Editing a minibinder against cytidine deaminase

The target is the CMP/dCMP-type deaminase domain of cytidine deaminase from Actinobacillus succinogenes. The binding site combines helices with neighboring loops, and the binder is a helical protein of 87 residues.

Target sequence: THADPLVQAAADAAEQAYAPYSRALSGVALQVGTQSITGRYAENAAFNPSFLPLQCALNYRRLSGLSDVPVSRIVMAESQGGLSHRSITEQLAHSYLGLEIEYFAL

Starting binder: SNYSAEEYAEAIREIVDEAVRRYGYDRDRLREALRERLKELAGGLDDEDAEMYAMLLVIAINLARDEGDDALLNMVINNVAWMLKNQ

Computed backbone of the complex, before any changes:
């Protein structure tokens, strides 16, 4: 467990990731105003596209009507040993939101 | 849209290949070209989505070059294809 609730949320999202082929578990938690939003990695299996965790979280933020509420923190949690999603997540966070991520190895 | 996700993925792969052939790995030029081509490919694609998808593709293109492995790029292409199909 983690004392920081947002770190715990990112870790929980990573543990819920769907990665049957790569075993690359990752998750993201966003602070959006007073709320938190998570996204988990969901891997492509023939009929399901792969989704990066930050992409999922940003989509949920938009669908929740929170696009105008700033994101103030991004926490990423990720299992070790598989294909890492860290670099693309860092670059997307920087380019799209102007934010650095807080990264936690699981 | 009338395209399947696989048809979108093939179209995006061609767009990526053409953009890299034309502009190399210049991130700004790739992003601008990809954004325009995605909007042409998927009518009604809003500007914010086009920009996000173009940014994802540019990042993945450069990572594929840097790592010598296109697994992440292929994943992103399929992801964008699905998003275009289901917008």
């Amino acid at each position: 467990t983690h004392a920081d609730p947002l770190v715990q949320a990112a870790a929980d999202a990573a543990e819920q990731a769907y990665a049957p082929y790569s075993r690359a578990l990752s998750g993201v938690a966003l602070q959006v105003g007073t709320q938190s939003i998570t996204g988990r990695y969901a891997e492509n299996a023939a009929f399901n596209p792969s989704f990066l965790p930050l992409q999922c979280a940003l989509n949920y933020r938009r669908l929740s009507g929170l696009s105008d509420v700033p994101v103030s923190r991004i926490v990423m949690a990720e299992s070790q040993g598989g294909l890492s999603h860290r670099s693309i997540t860092e670059q997307l966070a920087h380019s799209y939101l102007g934010l650095e991520i807080e990264y936690f190895a699981l | 849209s009338n395209y399947s996700a696989e048809e979108y993925a093939e179209a995006i792969r061609e767009i990526v290949d053409e953009a890299v052939r034309r502009y190399g790995y210049d991130r700004d030029r790739l992003r601008e070209a990809l954004r325009e081509r995605l909007k042409e490919l998927a009518g009604g694609l809003d500007d914010e989505d086009a920009e996000m998808y173009a940014m994802l593709l540019v990042i993945a293109i450069n990572l594929a070059r840097d790592e010598g492995d296109d697994a992440l790029l292929n994943m992103v292409i399929n992801n964008v294809a699905w998003m275009l199909k289901n917008q």

The target's helices supply Gln55, Leu58, Asn59, Arg62, Ser87, Ile88, Gln91, Leu92, Ser95 and Tyr96, while its loops supply Tyr41, Asn48 to Leu52, and Leu83. The binder meets them mainly with its third and fourth helices. Every structure and outcome here is computed, with nothing measured in a laboratory.

Each variant is made from, and compared with, the best design so far, called the template. All edits are in the binder.

1. What do V16A and M83L do together? Binder Val16, in helix 1, has no lasting contact with the target, while Met83, in helix 4, rests against target Phe51. Prediction: The pair is expected to enhance affinity, and this variant becomes the template. Ala16 stays out of the interface and binder Leu83 keeps the Phe51 contact. Leucine may fit that ring better, but neither edit is tested alone.

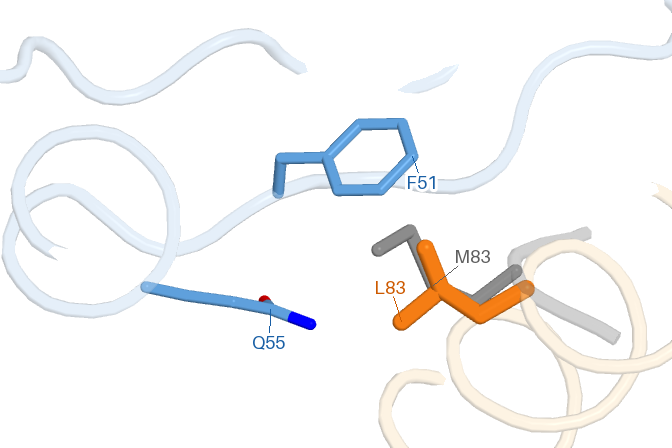
M83L near target Phe51 and Gln55, with the old side chain gray, the new one orange and target residues blue. Here and below, any dashes link polar atoms that lie close in one sampled model; the text goes by what most predictions agree on, which may be fewer bonds.

2. What follows from N79M? Binder Asn79, in helix 4, hydrogen-bonds to target Gln55 and the Ser50 backbone, and touches Phe51. Prediction: Modelled binding is essentially unchanged, so the template stays. Met79 lies against target Ser50 and Phe51, and binder Glu48 gains a salt bridge to target Arg62. These contacts may offset the lost hydrogen bonds.

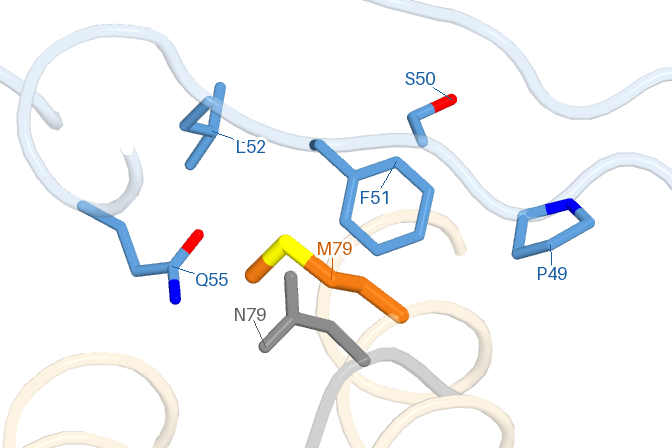
N79M beside target Ser50, Phe51 and Gln55.

3. How does M75L fare? Binder Met75, in helix 4, touches target Ser50 and Leu52. Prediction: Affinity is expected to stay about level, and the edit is not kept. Leu75 reaches the same residues, suggesting that either medium-sized nonpolar side chain serves here.

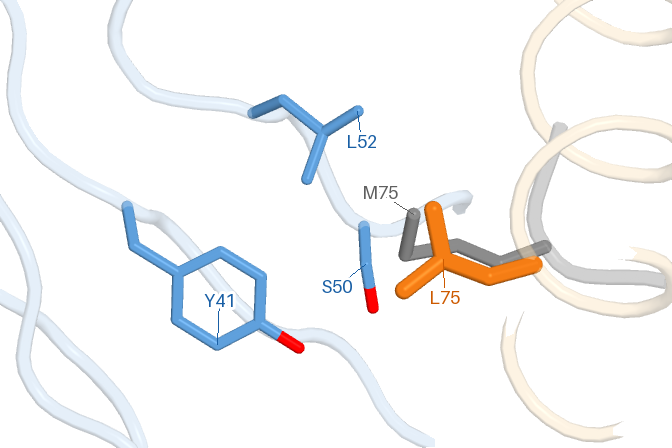
M75L with target Tyr41, Ser50 and Leu52.

4. What about N79H with W82F? Binder Asn79 hydrogen-bonds to target Ser50 and Gln55, and Trp82, a turn further along, covers target Pro49 and Phe51. Prediction: The pair is predicted to weaken binding and is dropped. His79 keeps the Ser50 backbone bond but only touches Gln55, while Phe82 adds target Asn48 to its neighbors. Binder Leu83 loses target Phe51, and binder Leu72 shifts from target Leu83 to Ile88. Poorer packing around Phe51 may be the cost, through either edit.

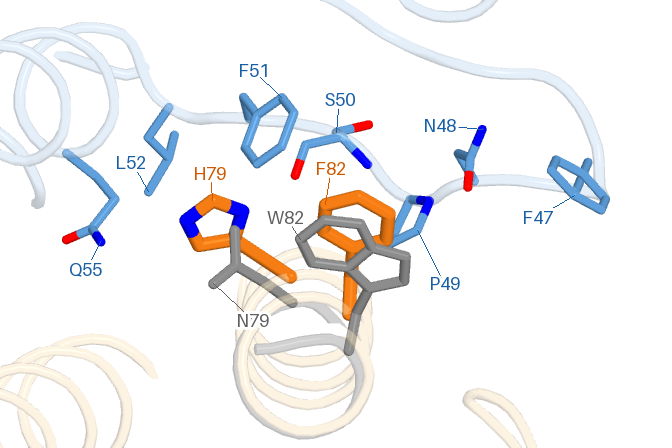
N79H and W82F along target residues Phe47 to Leu52, and Gln55.

5. What does M52L change? Binder Met52, in helix 3, sits against target Leu92 and Tyr96. Prediction: This edit is predicted to strengthen binding and joins the template. Binder Leu52 keeps both partners, while binder Leu72 moves from target Leu83 to Ile88. Leucine is less flexible than methionine and may give up less freedom on settling into this hydrophobic patch.

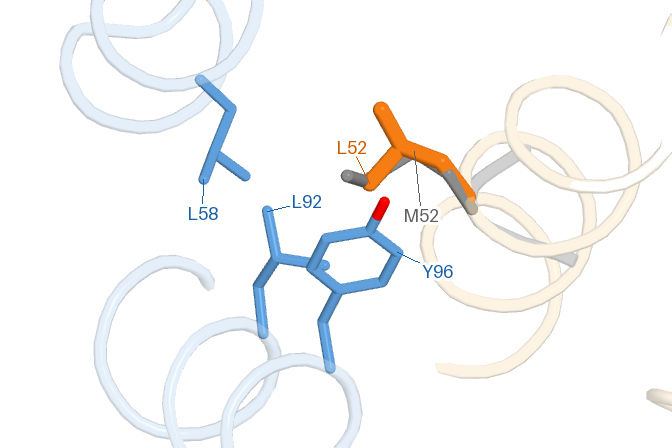
M52L among target Leu58, Leu92 and Tyr96.

6. And M55L, a turn along the same helix? Binder Met55 touches target Ser95 and Tyr96. Prediction: The swap is expected to enhance affinity and is carried forward. Leu55 has the same partners, so the contacts alone do not explain the gain. A compact, branched side chain may sit more snugly beside the tyrosine ring.

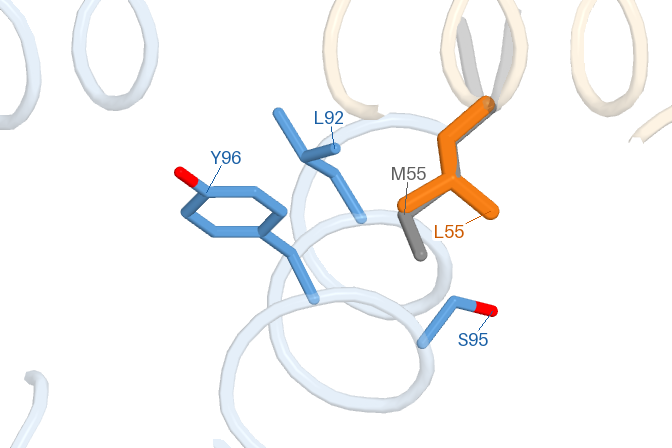
M55L next to target Leu92, Ser95 and Tyr96.

7. How do R27H and I59V act together? Binder Arg27, in helix 2, hydrogen-bonds to target Gln91, and Ile59, in helix 3, nestles among target Ile88, Gln91 and Leu92. Prediction: They are expected to reduce affinity, so neither is kept. His27 bonds to target Ser95 instead, and the smaller Val59 no longer reaches Leu92. Either change could be responsible, and a new salt bridge from binder Glu48 to target Arg62 does not appear to compensate.

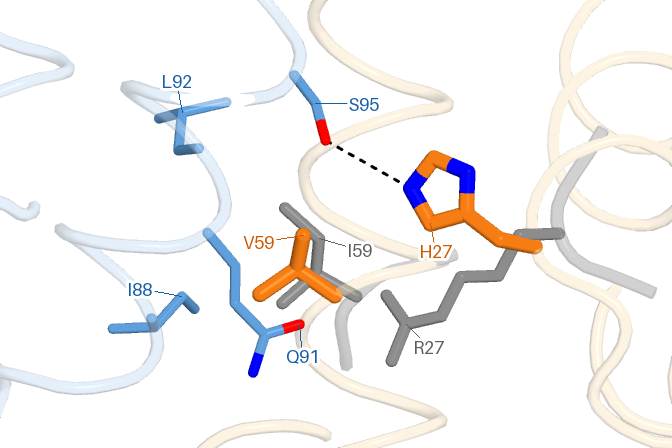
I59V and R27H with target Ile88, Gln91, Leu92 and Ser95.

8. What is the effect of E48P? Binder Glu48, early in helix 3, hydrogen-bonds to target Tyr96. Prediction: Proline is predicted to weaken binding, and the template stands. Pro48 only grazes Tyr96. Its side chain cannot form a hydrogen bond, which probably accounts for the loss.

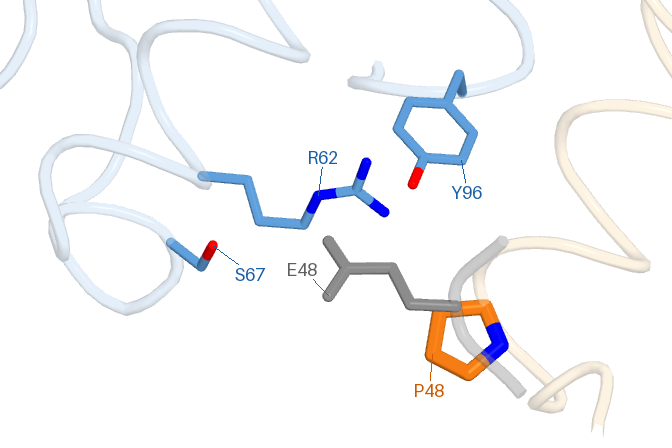
E48P near target Arg62, Ser67 and Tyr96.

9. What comes of D46E with L56Y? Binder Asp46, in a loop, forms a salt bridge with target Arg62, and Leu56, in helix 3, touches target Leu92. Prediction: This variant is expected to reduce affinity sharply and is set aside. Glu46 keeps the charge but loses the bridge. Tyr56 leaves Leu92 for target Leu52, Gln55 and Ile88, hydrogen-bonding to Gln55. The missing bridge, the bulky ring or both may be at fault.

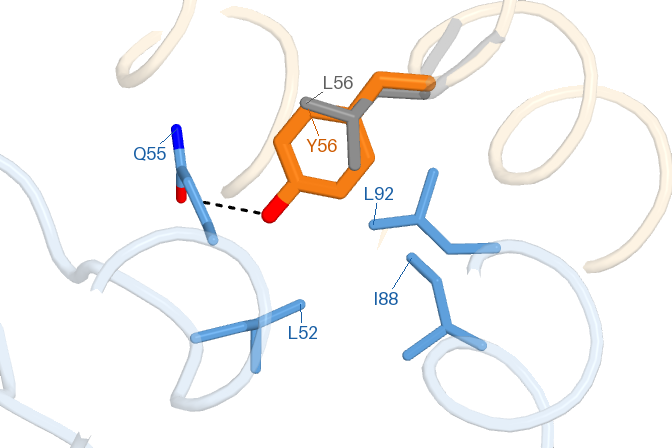
L56Y among target Leu52, Gln55, Ile88 and Leu92.

10. Where does L72V lead? Binder Leu72, in helix 4, touches target Ile88. Prediction: Valine is predicted to weaken binding and is not adopted. Val72 reaches both target Leu83 and Ile88, so lost contacts are not the explanation. Valine's lower preference for helices may matter.

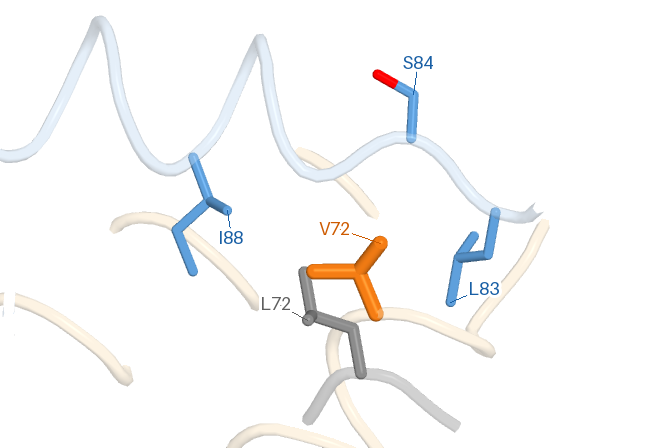
L72V beside target Leu83, Ser84 and Ile88.

11. What if E48H and L55A are combined? Binder Glu48 hydrogen-bonds to target Tyr96, and Leu55 leans on target Ser95 and Tyr96. Prediction: A large drop in affinity is expected, and both edits are discarded. The binder can no longer be placed reliably, so its contacts cannot be read. Both edits alter partners of Tyr96, and either could loosen that end of the interface.

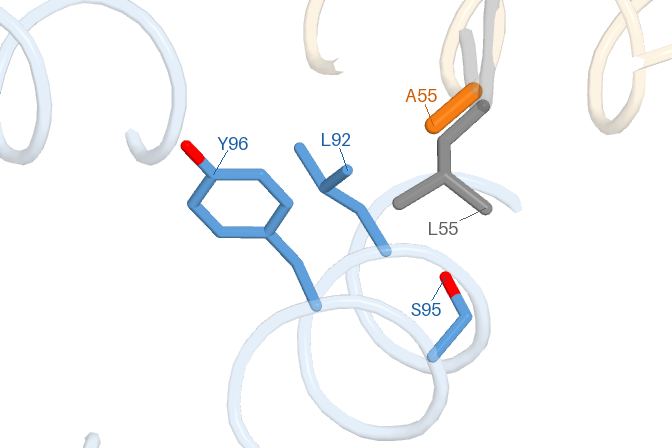
L55A with target Leu92, Ser95 and Tyr96.

12. How does I59L compare? Binder Ile59 sits among target Ile88, Gln91 and Leu92. Prediction: The edit is predicted to weaken binding greatly, and Ile59 stays. No dependable bound arrangement emerges. Leucine matches isoleucine in size but branches further from the backbone, suggesting that shape matters here as well as hydrophobicity.

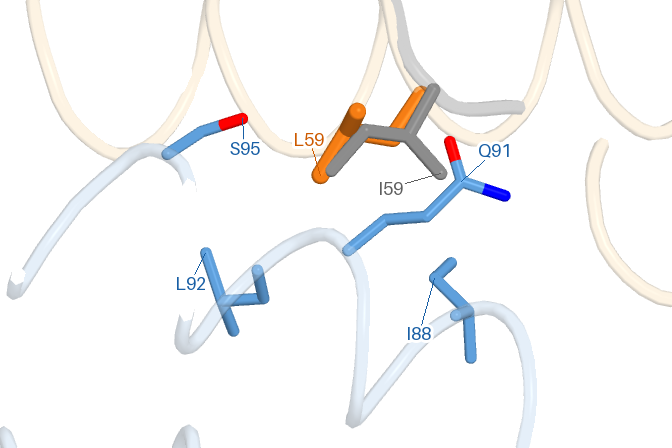
I59L near target Ile88, Gln91, Leu92 and Ser95.

13. What does I59K do at the same position? Two partners of binder Ile59, target Ile88 and Leu92, are nonpolar. Prediction: Lysine is expected to reduce affinity severely and is rejected. The binder's placement is again uncertain. Lysine lacks isoleucine's branched shape and would probably bury a charge on a largely hydrophobic surface.

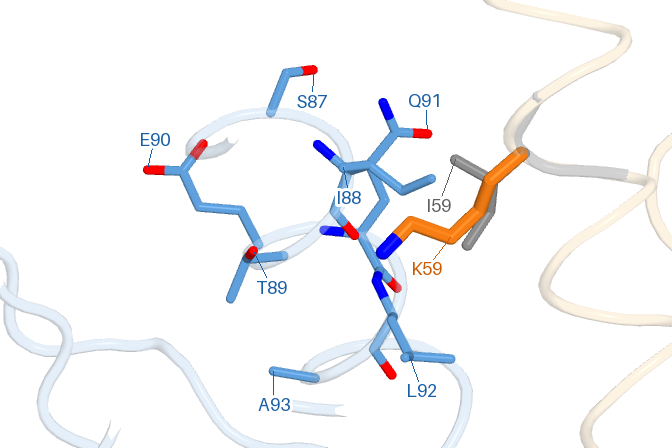
I59K laid onto the earlier design's pose, with target residues Ser87 to Ala93.

14. What happens with L52K? Binder Leu52 lies against target Leu92 and Tyr96. Prediction: The change is predicted to weaken binding, leaving the template as it is. Lys52 still touches Tyr96 and makes a backbone hydrogen bond with it, but loses Leu92. The links from binder Asp46 to target Arg62 and from binder Glu48 to Tyr96 also disappear. A positive charge seems to disturb both the hydrophobic patch and its polar rim.

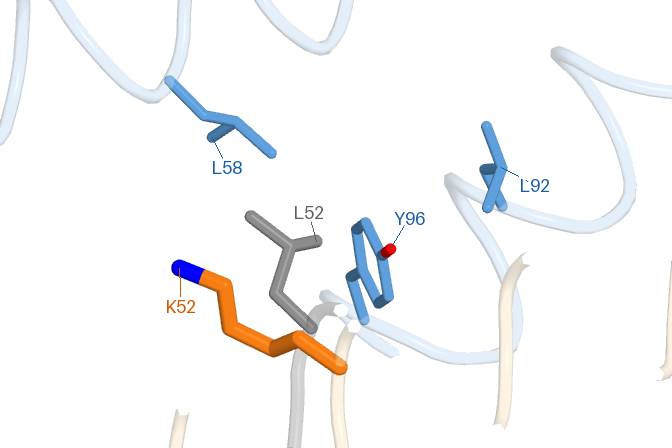
L52K with target Leu58, Leu92 and Tyr96.

15. What results from A71T with N79M? Binder Ala71, in helix 4, has no consistent target partner, while Asn79 bonds to target Ser50 and Gln55 and touches Phe51. Prediction: The pair is predicted to strengthen binding greatly and gives the new template. Thr71 reaches target Leu83, and Met79 lies against target Phe51 and Gln55. Binder Glu48, Leu52 and Met75 gain packing with target Tyr96, Leu58 and Tyr41, respectively, suggesting a closer fit overall. N79M alone was neutral, but on an earlier template, so the gain cannot be assigned to A71T alone.

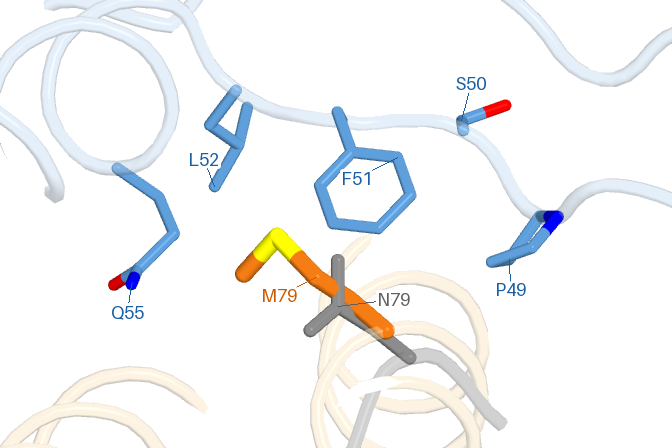
N79M with target residues Pro49 to Leu52, and Gln55.

16. How do L55M and L63F fare together? In binder helix 3, Leu55 touches target Ser95 and Tyr96, and Leu63 touches target Ser87 and Ile88. Prediction: Expected affinity falls steeply, and neither edit is retained. The complex has no trustworthy geometry. Earlier designs docked with Met55, so crowding by Phe63 is a plausible cause, though that edit is not isolated.

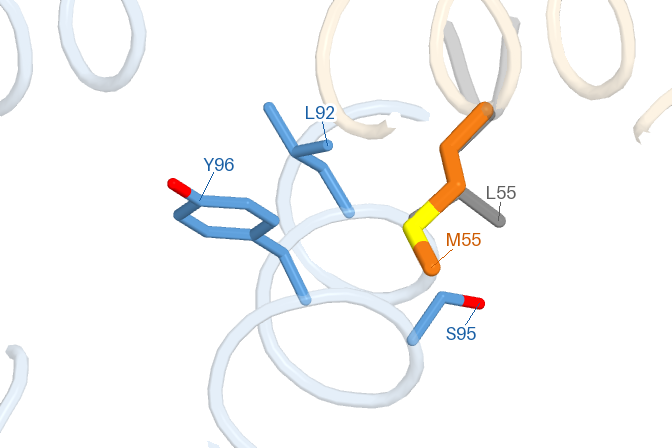
L55M beside target Leu92, Ser95 and Tyr96.

17. What does E48L bring? Binder Glu48 now both hydrogen-bonds to target Tyr96 and rests against it. Prediction: Leucine is predicted to weaken binding markedly and is left out. Leu48 makes only glancing contact with Tyr96. As with proline, a nonpolar side chain seems unable to replace glutamate's hydrogen bond.

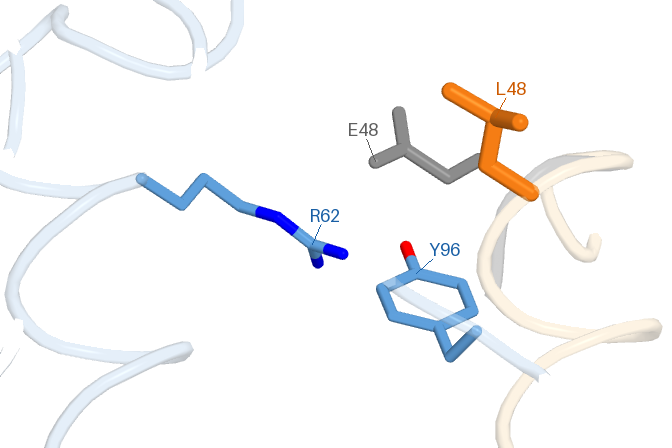
E48L near target Arg62 and Tyr96.

18. What about L52N with N78Y? Binder Leu52 contacts target Leu58, Leu92 and Tyr96, while Asn78, in helix 4, just brushes target Pro49. Prediction: The pair is expected to reduce affinity greatly and is dropped. The binder's position cannot be resolved with confidence. Polar Asn52 probably suits the hydrophobic patch poorly, in keeping with the lysine result, but the larger Tyr78 could also interfere.

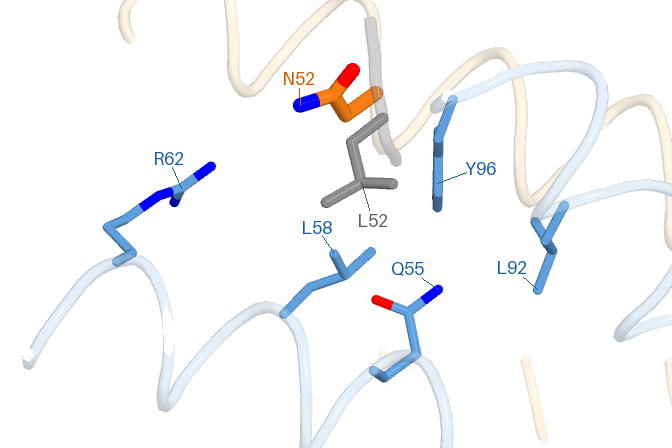
L52N among target Gln55, Leu58, Arg62, Leu92 and Tyr96.

19. What is the effect of M75W? Binder Met75 touches target Tyr41, Ser50 and Leu52. Prediction: Tryptophan is predicted to weaken binding substantially, so the template is kept. Trp75 retains target Tyr41 and Leu52 and trades Ser50 for Pro49 and Leu83. Binder Leu52, Thr71 and Met79 lose target Leu58, Leu83 and Gln55, respectively. Since leucine was tolerated here, the large ring probably wedges the surfaces apart.

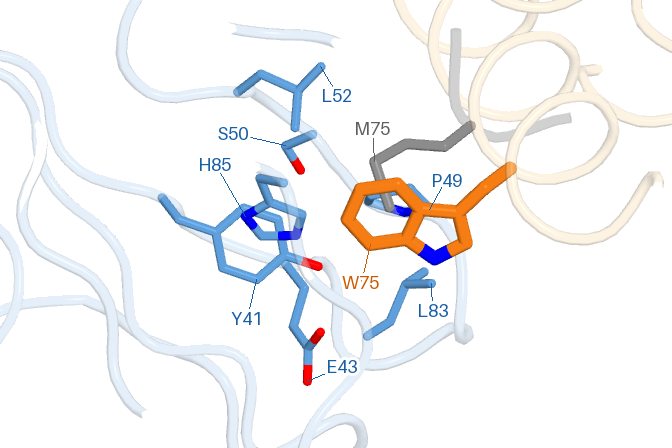
M75W with target Tyr41, Pro49, Ser50, Leu52 and Leu83.

The best design overall is variant 15, which carries V16A, M52L, M55L, A71T, N79M and M83L. Its interface is modelled with confidence, and it is predicted to bind much more strongly than the starting design.

Final binder: SNYSAEEYAEAIREIADEAVRRYGYDRDRLREALRERLKELAGGLDDEDAELYALLLVIAINLARDEGDDTLLNMVINMVAWLLKNQ

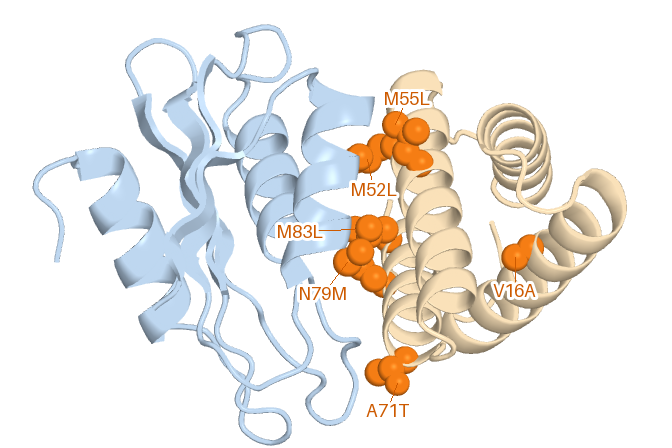
The whole final complex, with the target pale blue, the binder pale orange and side chains that differ from the start as orange spheres.

What does this target want from a binder? Against its helices, the predictions favor closely fitted aliphatic side chains. Leucine is preferred to methionine at binder positions 52 and 55, around target Tyr96, and isoleucine at 59 outperforms leucine and lysine against target Ile88, Gln91 and Leu92. Binder Leu56, Leu63 and Leu72 complete this face. At the rim, the favored design keeps polar links: binder Glu48 to target Tyr96, binder Asp46 and Asp49 to target Arg62, and binder Arg27 to target Gln91.

Against the target's loops, the predictions favor methionine or leucine at binder position 75 and the pairing of Thr71 with Met79, with binder Trp82 and Leu83 covering target Phe51. They argue against lysine at binder positions 52 or 59, proline or leucine at 48, valine at 72 and tryptophan at 75. Aromatic replacements at 56, 63 and 78 also look unpromising, though each is tried only alongside another edit.